# Edits to a nanobody against cell division protein SepF

The target was cell division protein SepF from a Micrarchaeota archaeon.

Target sequence: MGLLDKIFGKSEKSESPDLSDIMESEGDVVNPPADFYVKRVDLRNEGDGDLAVKELVEKNIIILNVLPLTKQPNRLKGIIAKLKNHATKTNGDIALLSQSMILLTPANVKIVKTKKKQSGTVIS

Starting nanobody, numbered sequentially along the chain: EVQLVESGGRLVRTGGSLRLSCAASGRTDSLLMMGWFRQAPGKEREVVAAIQVIVDLPWHADFVKGRFTISRDNAKNTVYLQMNSLKPEDTAVYYCAASDKDDEDGEPNYWGQGTQVTVSS

In silico complex, binder last:
């Protein structure tokens, strides 16, 4: 399973504490102007799931960290089921990046499940 | 500790289908990922498919492109690999693998013994 390490590197604990604010922890209010944003959401509760849906409605791409809820699997399943349903209804997409990271895309944006030979950047 | 037991590998003809099964036992409630790797003689072991077992999201390697499907029976702690349109290139030992690492990587730390799949022309 080491393929997924190549996308995000090996460890997050070497990051400087001063840089945590740069990781866009909760909002797009500090983001520069763009057509679309990629935002990380740490999933601690159902409200964070609702936030992810709100961001997808606003056409943003979400990297969802589910690690905070891996010890509460029934709760995590419920939240992810809602997100899967949203992706289906909006013709968006959902894909696994790692055991704790999920990529969510907004309406009409599909995740390319790339082959080795001709796809551009490998994401999933 | 988790034990993985594969079954279903055998000789099949090109174009045929085969379903591999992997039953997990032991402390299976701690598992986060299960999947299939394969290794042909003289080749590197490569991941074929994986599934995040809590959220039931699958992943498939490009080279199986719609031919193989990973699935899971939550009630049985069993993961399946449905293999359709088999080609001689699919000949390999197929390994079930699992991870209970509570981190981003999910590197497998449990392995089955492997089951031989041979696709004849």

All structures and outcomes described here were predicted, and none was measured.

## Trial 1: I54Y

For I54Y, predicted affinity declined steeply from that of the starting design, the initial baseline. Ile54, in the binder's CDR2, had rested against target Thr70, Pro73 and Leu76, where a loop met a helix. With tyrosine there, the binder could not be placed reliably on the target, perhaps because the site had too little room for an aromatic ring. Ile54 was retained.

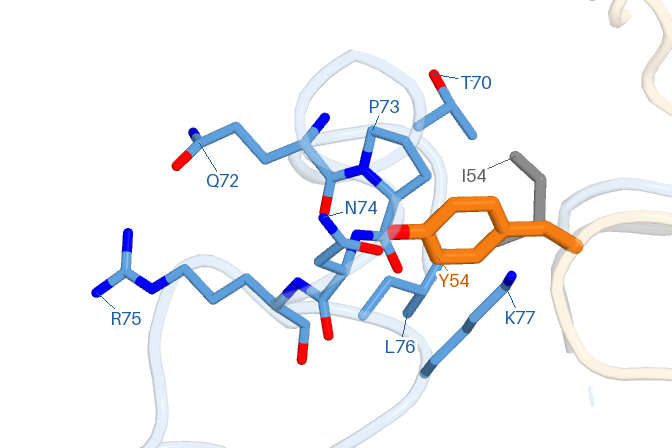
I54Y overlaid on the earlier pose, with the old side chain in gray, the new one in orange and target residues, including Thr70, Pro73 and Leu76, in blue. These views use one predicted model apiece and draw its polar contacts as dashes; some don't hold up in repeat predictions, and the text doesn't count them.

## Trial 2: M33L, Q52F and V55I

Together, M33L, Q52F and V55I left predicted affinity far lower and were discarded. Binder Met33 (CDR1) and Gln52 (CDR2) had both contacted target Leu96 and Gln99, with Gln52 also hydrogen-bonding to the Gln99 backbone. Binder Val55 (CDR2) had lain against Leu76 and Ile80 of the target helix. The variant gave no dependable model of the complex, and the loss could not be assigned to any one edit.

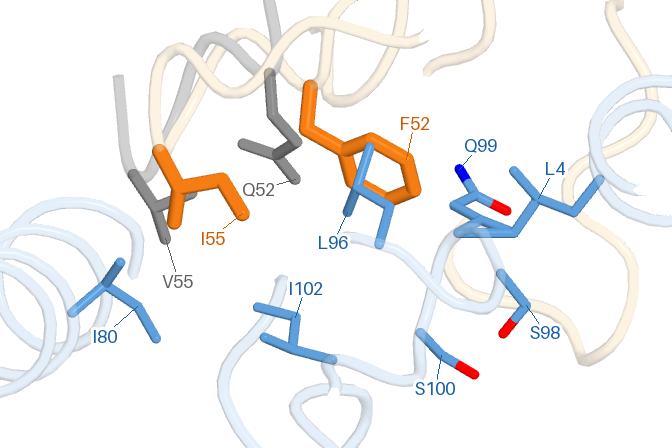
V55I and Q52F, with target Ile80, Leu96, Gln99 and Ile102.

## Trial 3: D105K

As for D105K, it was predicted to help binding, and the variant became the baseline. Neither aspartate nor lysine at this CDR3 position held a persistent contact with the target. The binder shifted, and the backbone of its Asp56 lost a hydrogen bond to target Lys84. The edit reversed one charge in a very acidic loop, but the contacts did not explain the gain.

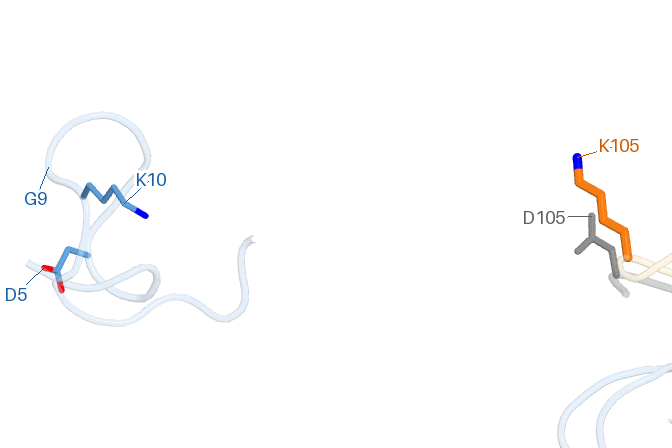
D105K, with target Asp5, Gly9 and Lys10.

## Trial 4: K101I

The outcome of K101I was a predicted loss of binding, so the baseline stood. Lys101, in the binder's CDR3, had made a hydrogen bond through its backbone to target Gln99. Isoleucine instead leaned on target Thr70 and Lys71 as the binder moved. In this sequence background, the new packing apparently did not make up for the arrangement it replaced.

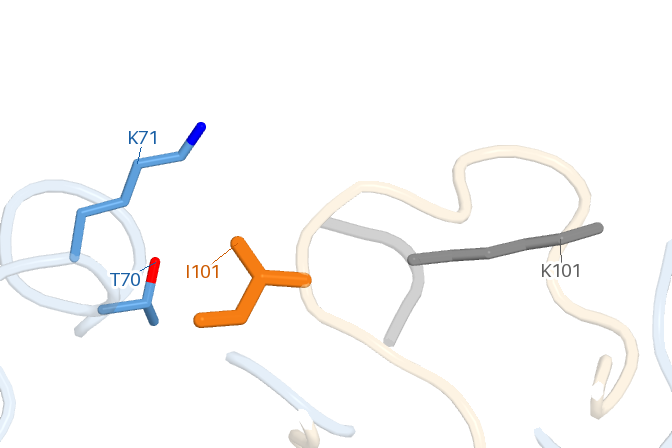
K101I near target Thr70 and Lys71, with the old binder overlaid on the new pose.

## Trial 5: L57Q

L57Q, within the binder's CDR2, strongly disfavored predicted binding and was dropped. Leu57 had nestled against Ile94, Leu96 and Ile102 on the target's strands and Lys84 on its helix. With glutamine, no well-defined complex emerged. A polar amide was probably a poor substitute for leucine on this largely hydrophobic surface.

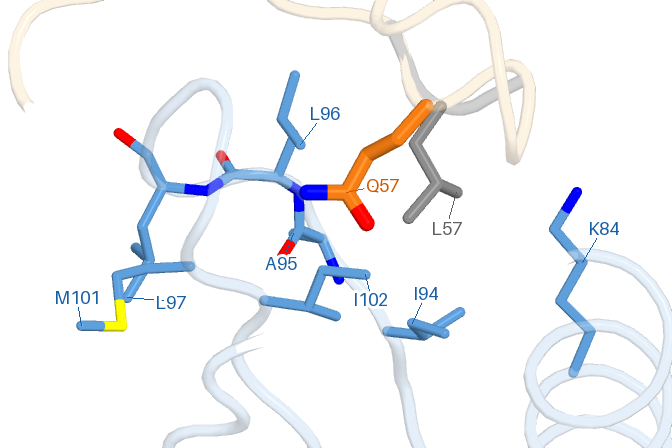
L57Q overlaid on the earlier pose, with target Lys84, Ile94, Leu96 and Ile102.

## Trial 6: D103W

D103W registered as a regression from the baseline in predicted binding and was not kept. At this CDR3 position, tryptophan preserved the backbone hydrogen bond to target Gln99 and added packing against that residue. Binder Leu32 also reached target Thr70, but binder Asp102 lost its salt bridge to target Lys71. That charge pair may have been worth more than the added packing.

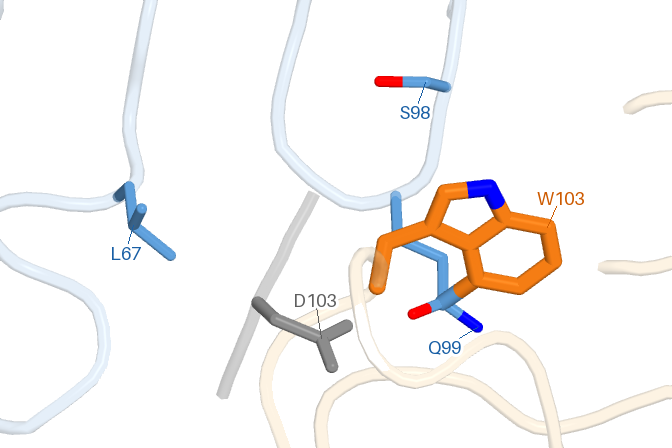
D103W, with target Leu67, Ser98 and Gln99.

## Trial 7: Q52I

With Q52I, computed affinity fell far below the baseline, and the edit was set aside. Binder Gln52 had combined packing against target Leu96 and Gln99 with a hydrogen bond to the Gln99 backbone. Isoleucine left the binding mode unresolved. Its branched, nonpolar side chain could not form such a bond, which plausibly contributed to the loss.

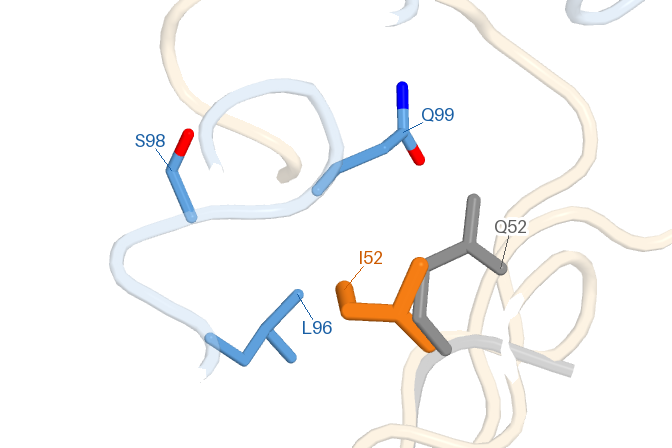
Q52I overlaid on the earlier pose, with target Leu96, Ser98 and Gln99.

## Trial 8: L57R

L57R left expected affinity much lower, so leucine stayed. The variant had no reliable placement on the target. Arginine would have brought a long, charged side chain to the nonpolar patch of target Ile94, Leu96 and Ile102, close to the like charge of Lys84. As with glutamine, the result suggested a need for hydrophobic packing here.

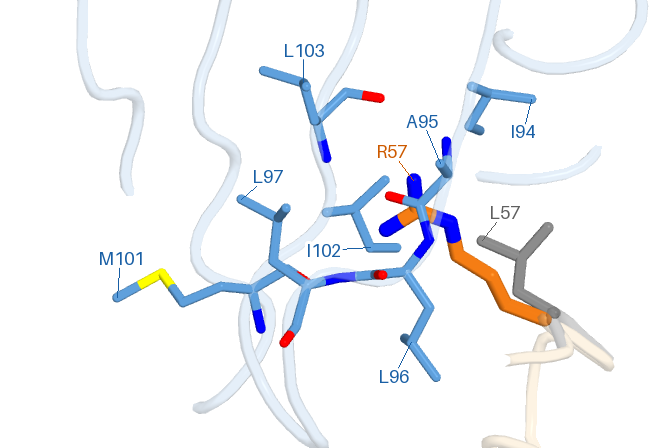
L57R overlaid on the earlier pose, with target Ile94, Leu96 and Ile102.

## Trial 9: D102Y

In the case of D102Y, predicted binding suffered severely, and the edit was rejected. Asp102, in the binder's CDR3, had formed a hydrogen bond with target Thr70 and a salt bridge with target Lys71. The tyrosine variant yielded no trustworthy complex. Losing the negative charge, adding bulk beside this target loop, or both could have been responsible.

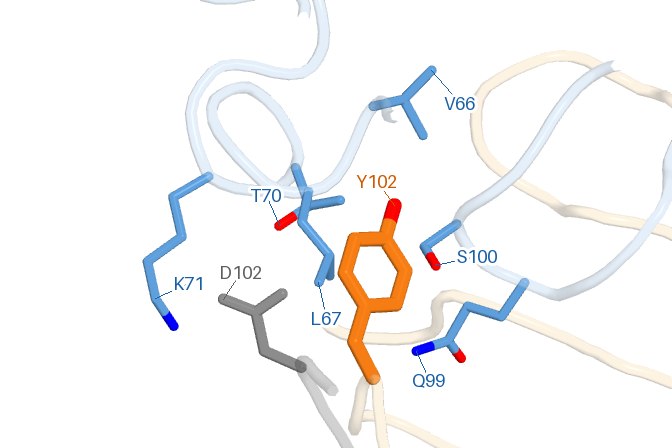
D102Y overlaid on the earlier pose, with target Thr70, Lys71 and Gln99.

## Trial 10: E104R

The result of E104R was a large loss of predicted binding, and the baseline was unchanged. Glu104, in the binder's CDR3, had only grazed target Leu67, Ser98, Gln99 and Ser100. After the charge reversal the binder shifted, and arginine merely brushed target Asp5. Such marginal contacts did not account for the size of the loss.

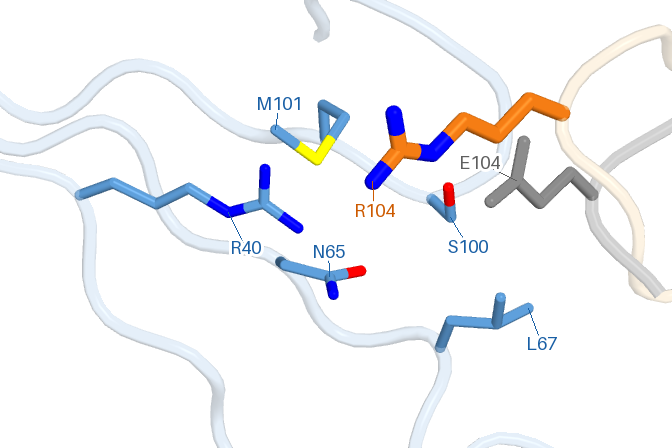
E104R, with target Arg40, Leu67, Ser100 and Met101.

## Trial 11: E104M

E104M, at the same CDR3 position, disfavored modelled binding and was not adopted. Methionine settled against target Met101, whereas glutamate had made only glancing contacts, so packing alone did not explain the decline. Since both replacements removed a negative charge, glutamate may have contributed through longer-range electrostatics or the shape of the loop.

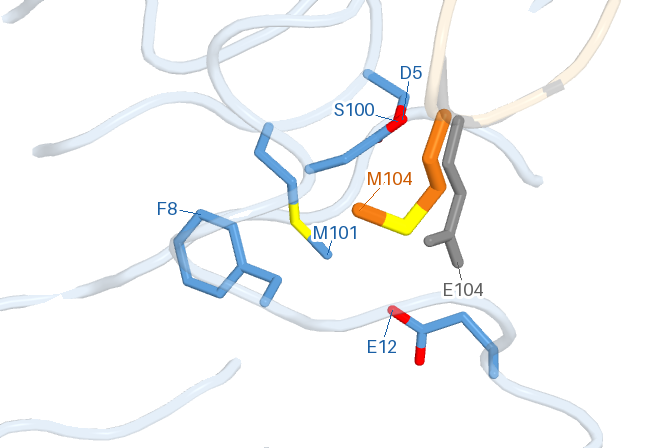
E104M near target Phe8, Ser100 and Met101, with the old binder overlaid on the new pose.

## Trial 12: Q52H

Q52H registered as an improvement on the baseline in predicted binding and was carried forward. Histidine kept glutamine's contacts with target Leu96 and Gln99, including the hydrogen bond to the Gln99 backbone, while binder Ile54 lost contact with target Thr70. No new interaction explained the gain. The flat, more rigid ring may have fitted the site better while still supplying the polar group that isoleucine lacked.

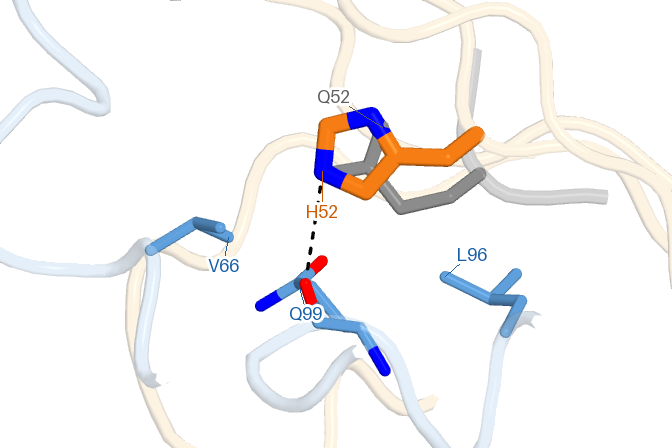
Q52H, with target Val66, Leu96 and Gln99.

## Trial 13: L32K, S99N and K105T

With L32K, S99N and K105T, predicted affinity showed no real departure from the baseline, which was retained. In CDR1, binder Lys32 lay against target Thr70, whereas leucine had contacted target Gln99. In CDR3, binder Asn99 hydrogen-bonded to target Gln99, which serine had only skimmed, and binder Thr105 gave up lysine's faint contact with that residue. Binder Glu104 also gained a hydrogen bond to target Ser100. The individual effects may have been small or may have cancelled.

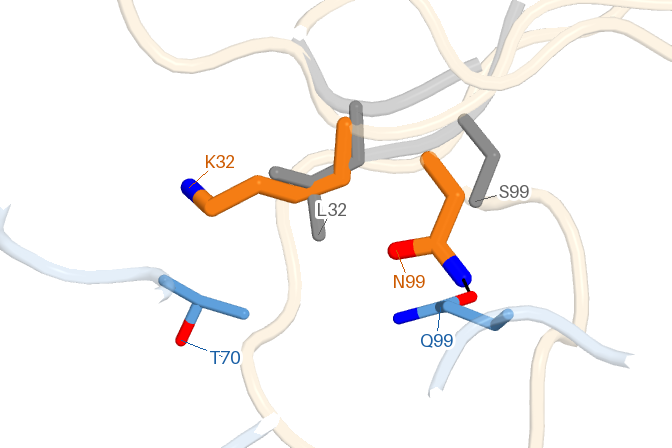
L32K and S99N, with target Thr70 and Gln99.

## Trial 14: S99N, K101I and K105T

The outcome of S99N, K101I and K105T was a gain in predicted binding, and all three entered the baseline. Binder Asn99 replaced serine's light touch on target Gln99 with a hydrogen bond and also met target Phe8. Binder Ile101 rested on target Thr70, while binder Thr105 had no lasting partner. The binder shifted, losing the backbone hydrogen bonds from its positions 101 and 103 to target Gln99. In exchange, its Met33 reached target Ile7 and Phe8, and its framework Phe37 reached Phe8.

Burial of these hydrophobic residues near the target's N terminus may have driven the gain. No single edit could be credited: K101I alone had been unfavorable on an earlier baseline, and the other two had made no difference when combined with L32K.

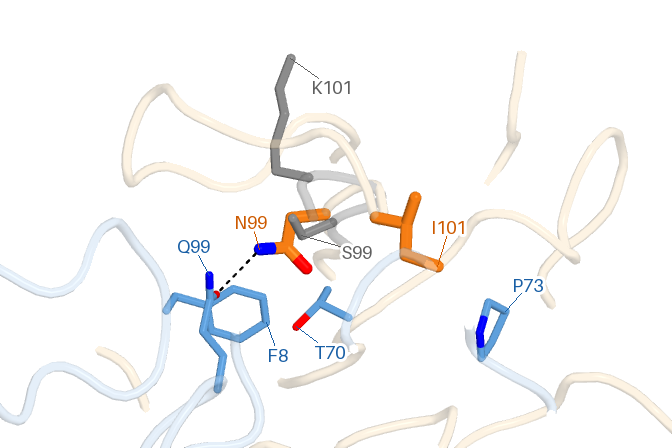
K101I and S99N near target Phe8, Thr70 and Gln99, with the old binder overlaid on the new pose.

## Trial 15: A50Y

A50Y, within the binder's CDR2, disfavored predicted binding and was discarded. Ala50 had sat against target Ile7 and Phe8. Tyrosine contacted target Leu96 instead, the binder moved, and its Met33 lost contact with all three of those target residues. The large ring seemed to crowd out packing for which alanine had left room.

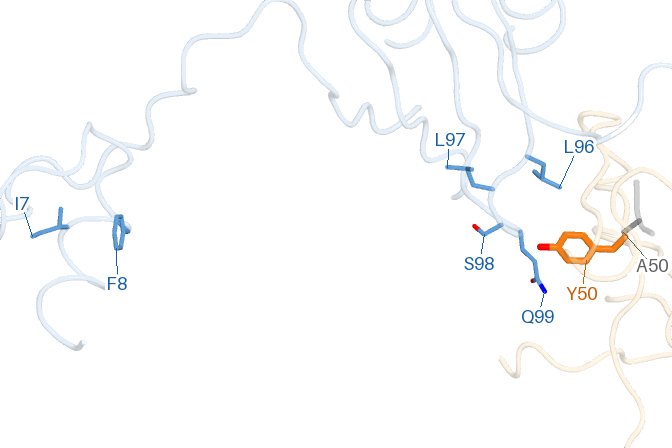
A50Y, with target Ile7, Phe8 and Leu96.

## Trial 16: V55I

V55I left computed affinity about where it was, and valine was kept. Isoleucine preserved the packing against target Leu76 and Ile80 and the backbone hydrogen bond to target Lys84. It also reached target Ile102, while binder Lys65 gained contact with target Thr114. The site thus appeared to accept an extra carbon without benefit, making V55I an unlikely sole cause of the loss in trial 2.

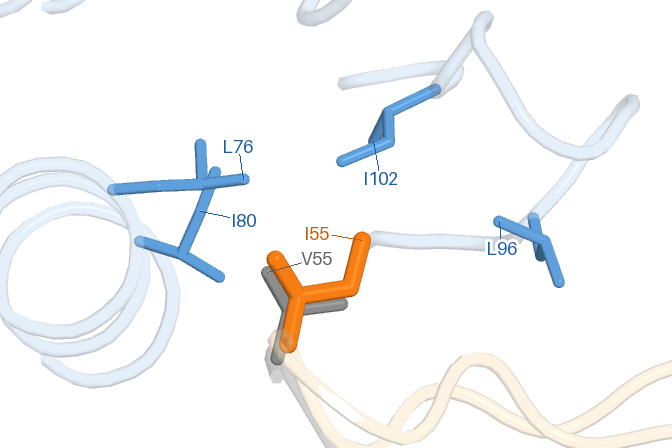
V55I, with target Leu76, Ile80, Leu96 and Ile102.

## Trial 17: L57H

As for L57H, it was predicted to hurt binding greatly and was dropped. Leucine's fit against target Lys84, Ile94, Leu96 and Ile102 gave way to an uncertain binding mode. Histidine, glutamine and arginine differed in shape but were all more polar than leucine, which supported the inference that this patch required a hydrophobic partner.

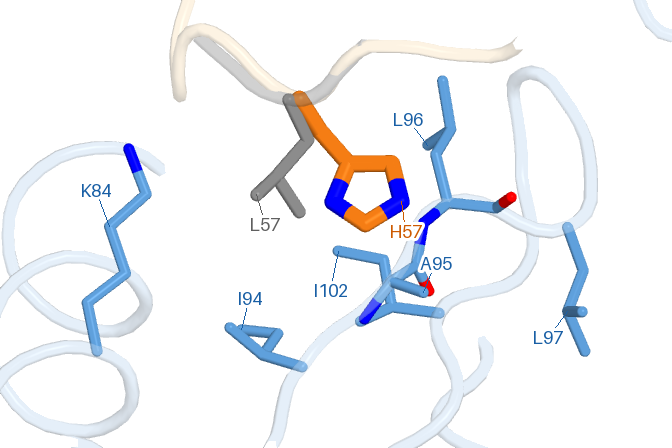
L57H overlaid on the earlier pose, with target Lys84, Ile94, Leu96 and Ile102.

## Trial 18: H52L

H52L registered as a large regression from the baseline in predicted binding, so histidine remained. Binder His52 had contacted target Leu96 and Gln99 and hydrogen-bonded to the Gln99 backbone. Leucine, like isoleucine before it, produced no credible complex. The shared outcome pointed to the missing hydrogen bond more than to a particular pattern of branching.

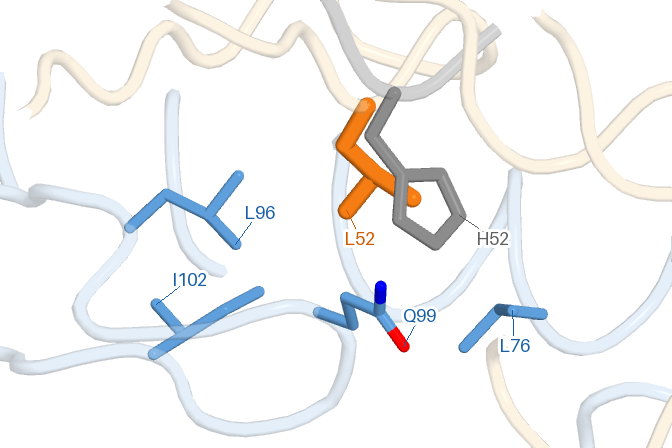
H52L, with target Leu76, Leu96, Gln99 and Ile102.

## Final design: Q52H, S99N, K101I and D105T

The best design was the variant from trial 14, whose predicted binding was far better than that of the starting nanobody. It carried Q52H, S99N, K101I and D105T, the last reached by way of lysine.

Final sequence: EVQLVESGGRLVRTGGSLRLSCAASGRTDSLLMMGWFRQAPGKEREVVAAIHVIVDLPWHADFVKGRFTISRDNAKNTVYLQMNSLKPEDTAVYYCAANDIDDETGEPNYWGQGTQVTVSS

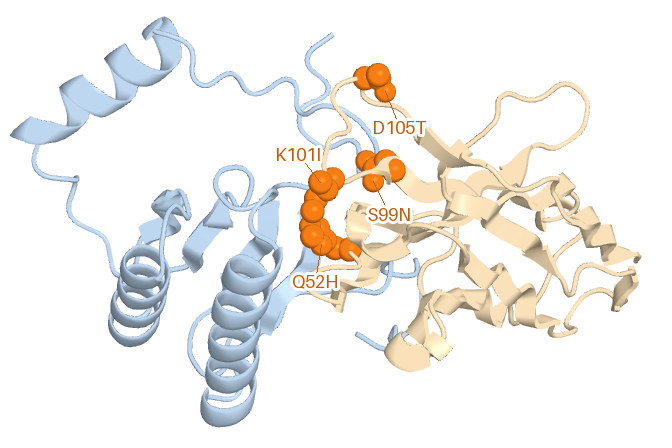
The whole final complex, with the target in pale blue, the binder in pale orange and the side chains that differed from the start as orange spheres.

## What the predictions favored against SepF

The predictions favored aliphatic CDR2 side chains against the target's helix and strands. Binder Leu57 covered target Ile94, Leu96 and Ile102 and tolerated none of the polar or charged replacements tried. Against the helix, binder position 54 strongly preferred isoleucine to tyrosine, and position 55 accepted valine or isoleucine. Binder position 52 appeared to need a side chain able both to pack and to hydrogen-bond to the backbone of target Gln99, with histidine ahead of glutamine.

In CDR3, the models favored keeping Asp102 opposite target Lys71, along with Asp103 and Glu104, whose roles were less clear. Binder Asn99, Ile101 and Thr105 were supported only as a set. In the resulting complex, target Ile7 and Phe8 lay against a surface formed by binder Met33, Phe37, Val47, Ala50, Trp59, Asn99 and Pro108.

The changes to avoid, according to the predictions, were polar residues at binder position 57, purely aliphatic ones at 52, large aromatic rings at 50, 54, 102 and 103, and removal of the acid at 104. Added packing was not enough by itself to improve predicted binding, particularly when an existing hydrogen bond, salt bridge or hydrophobic contact was given up for it.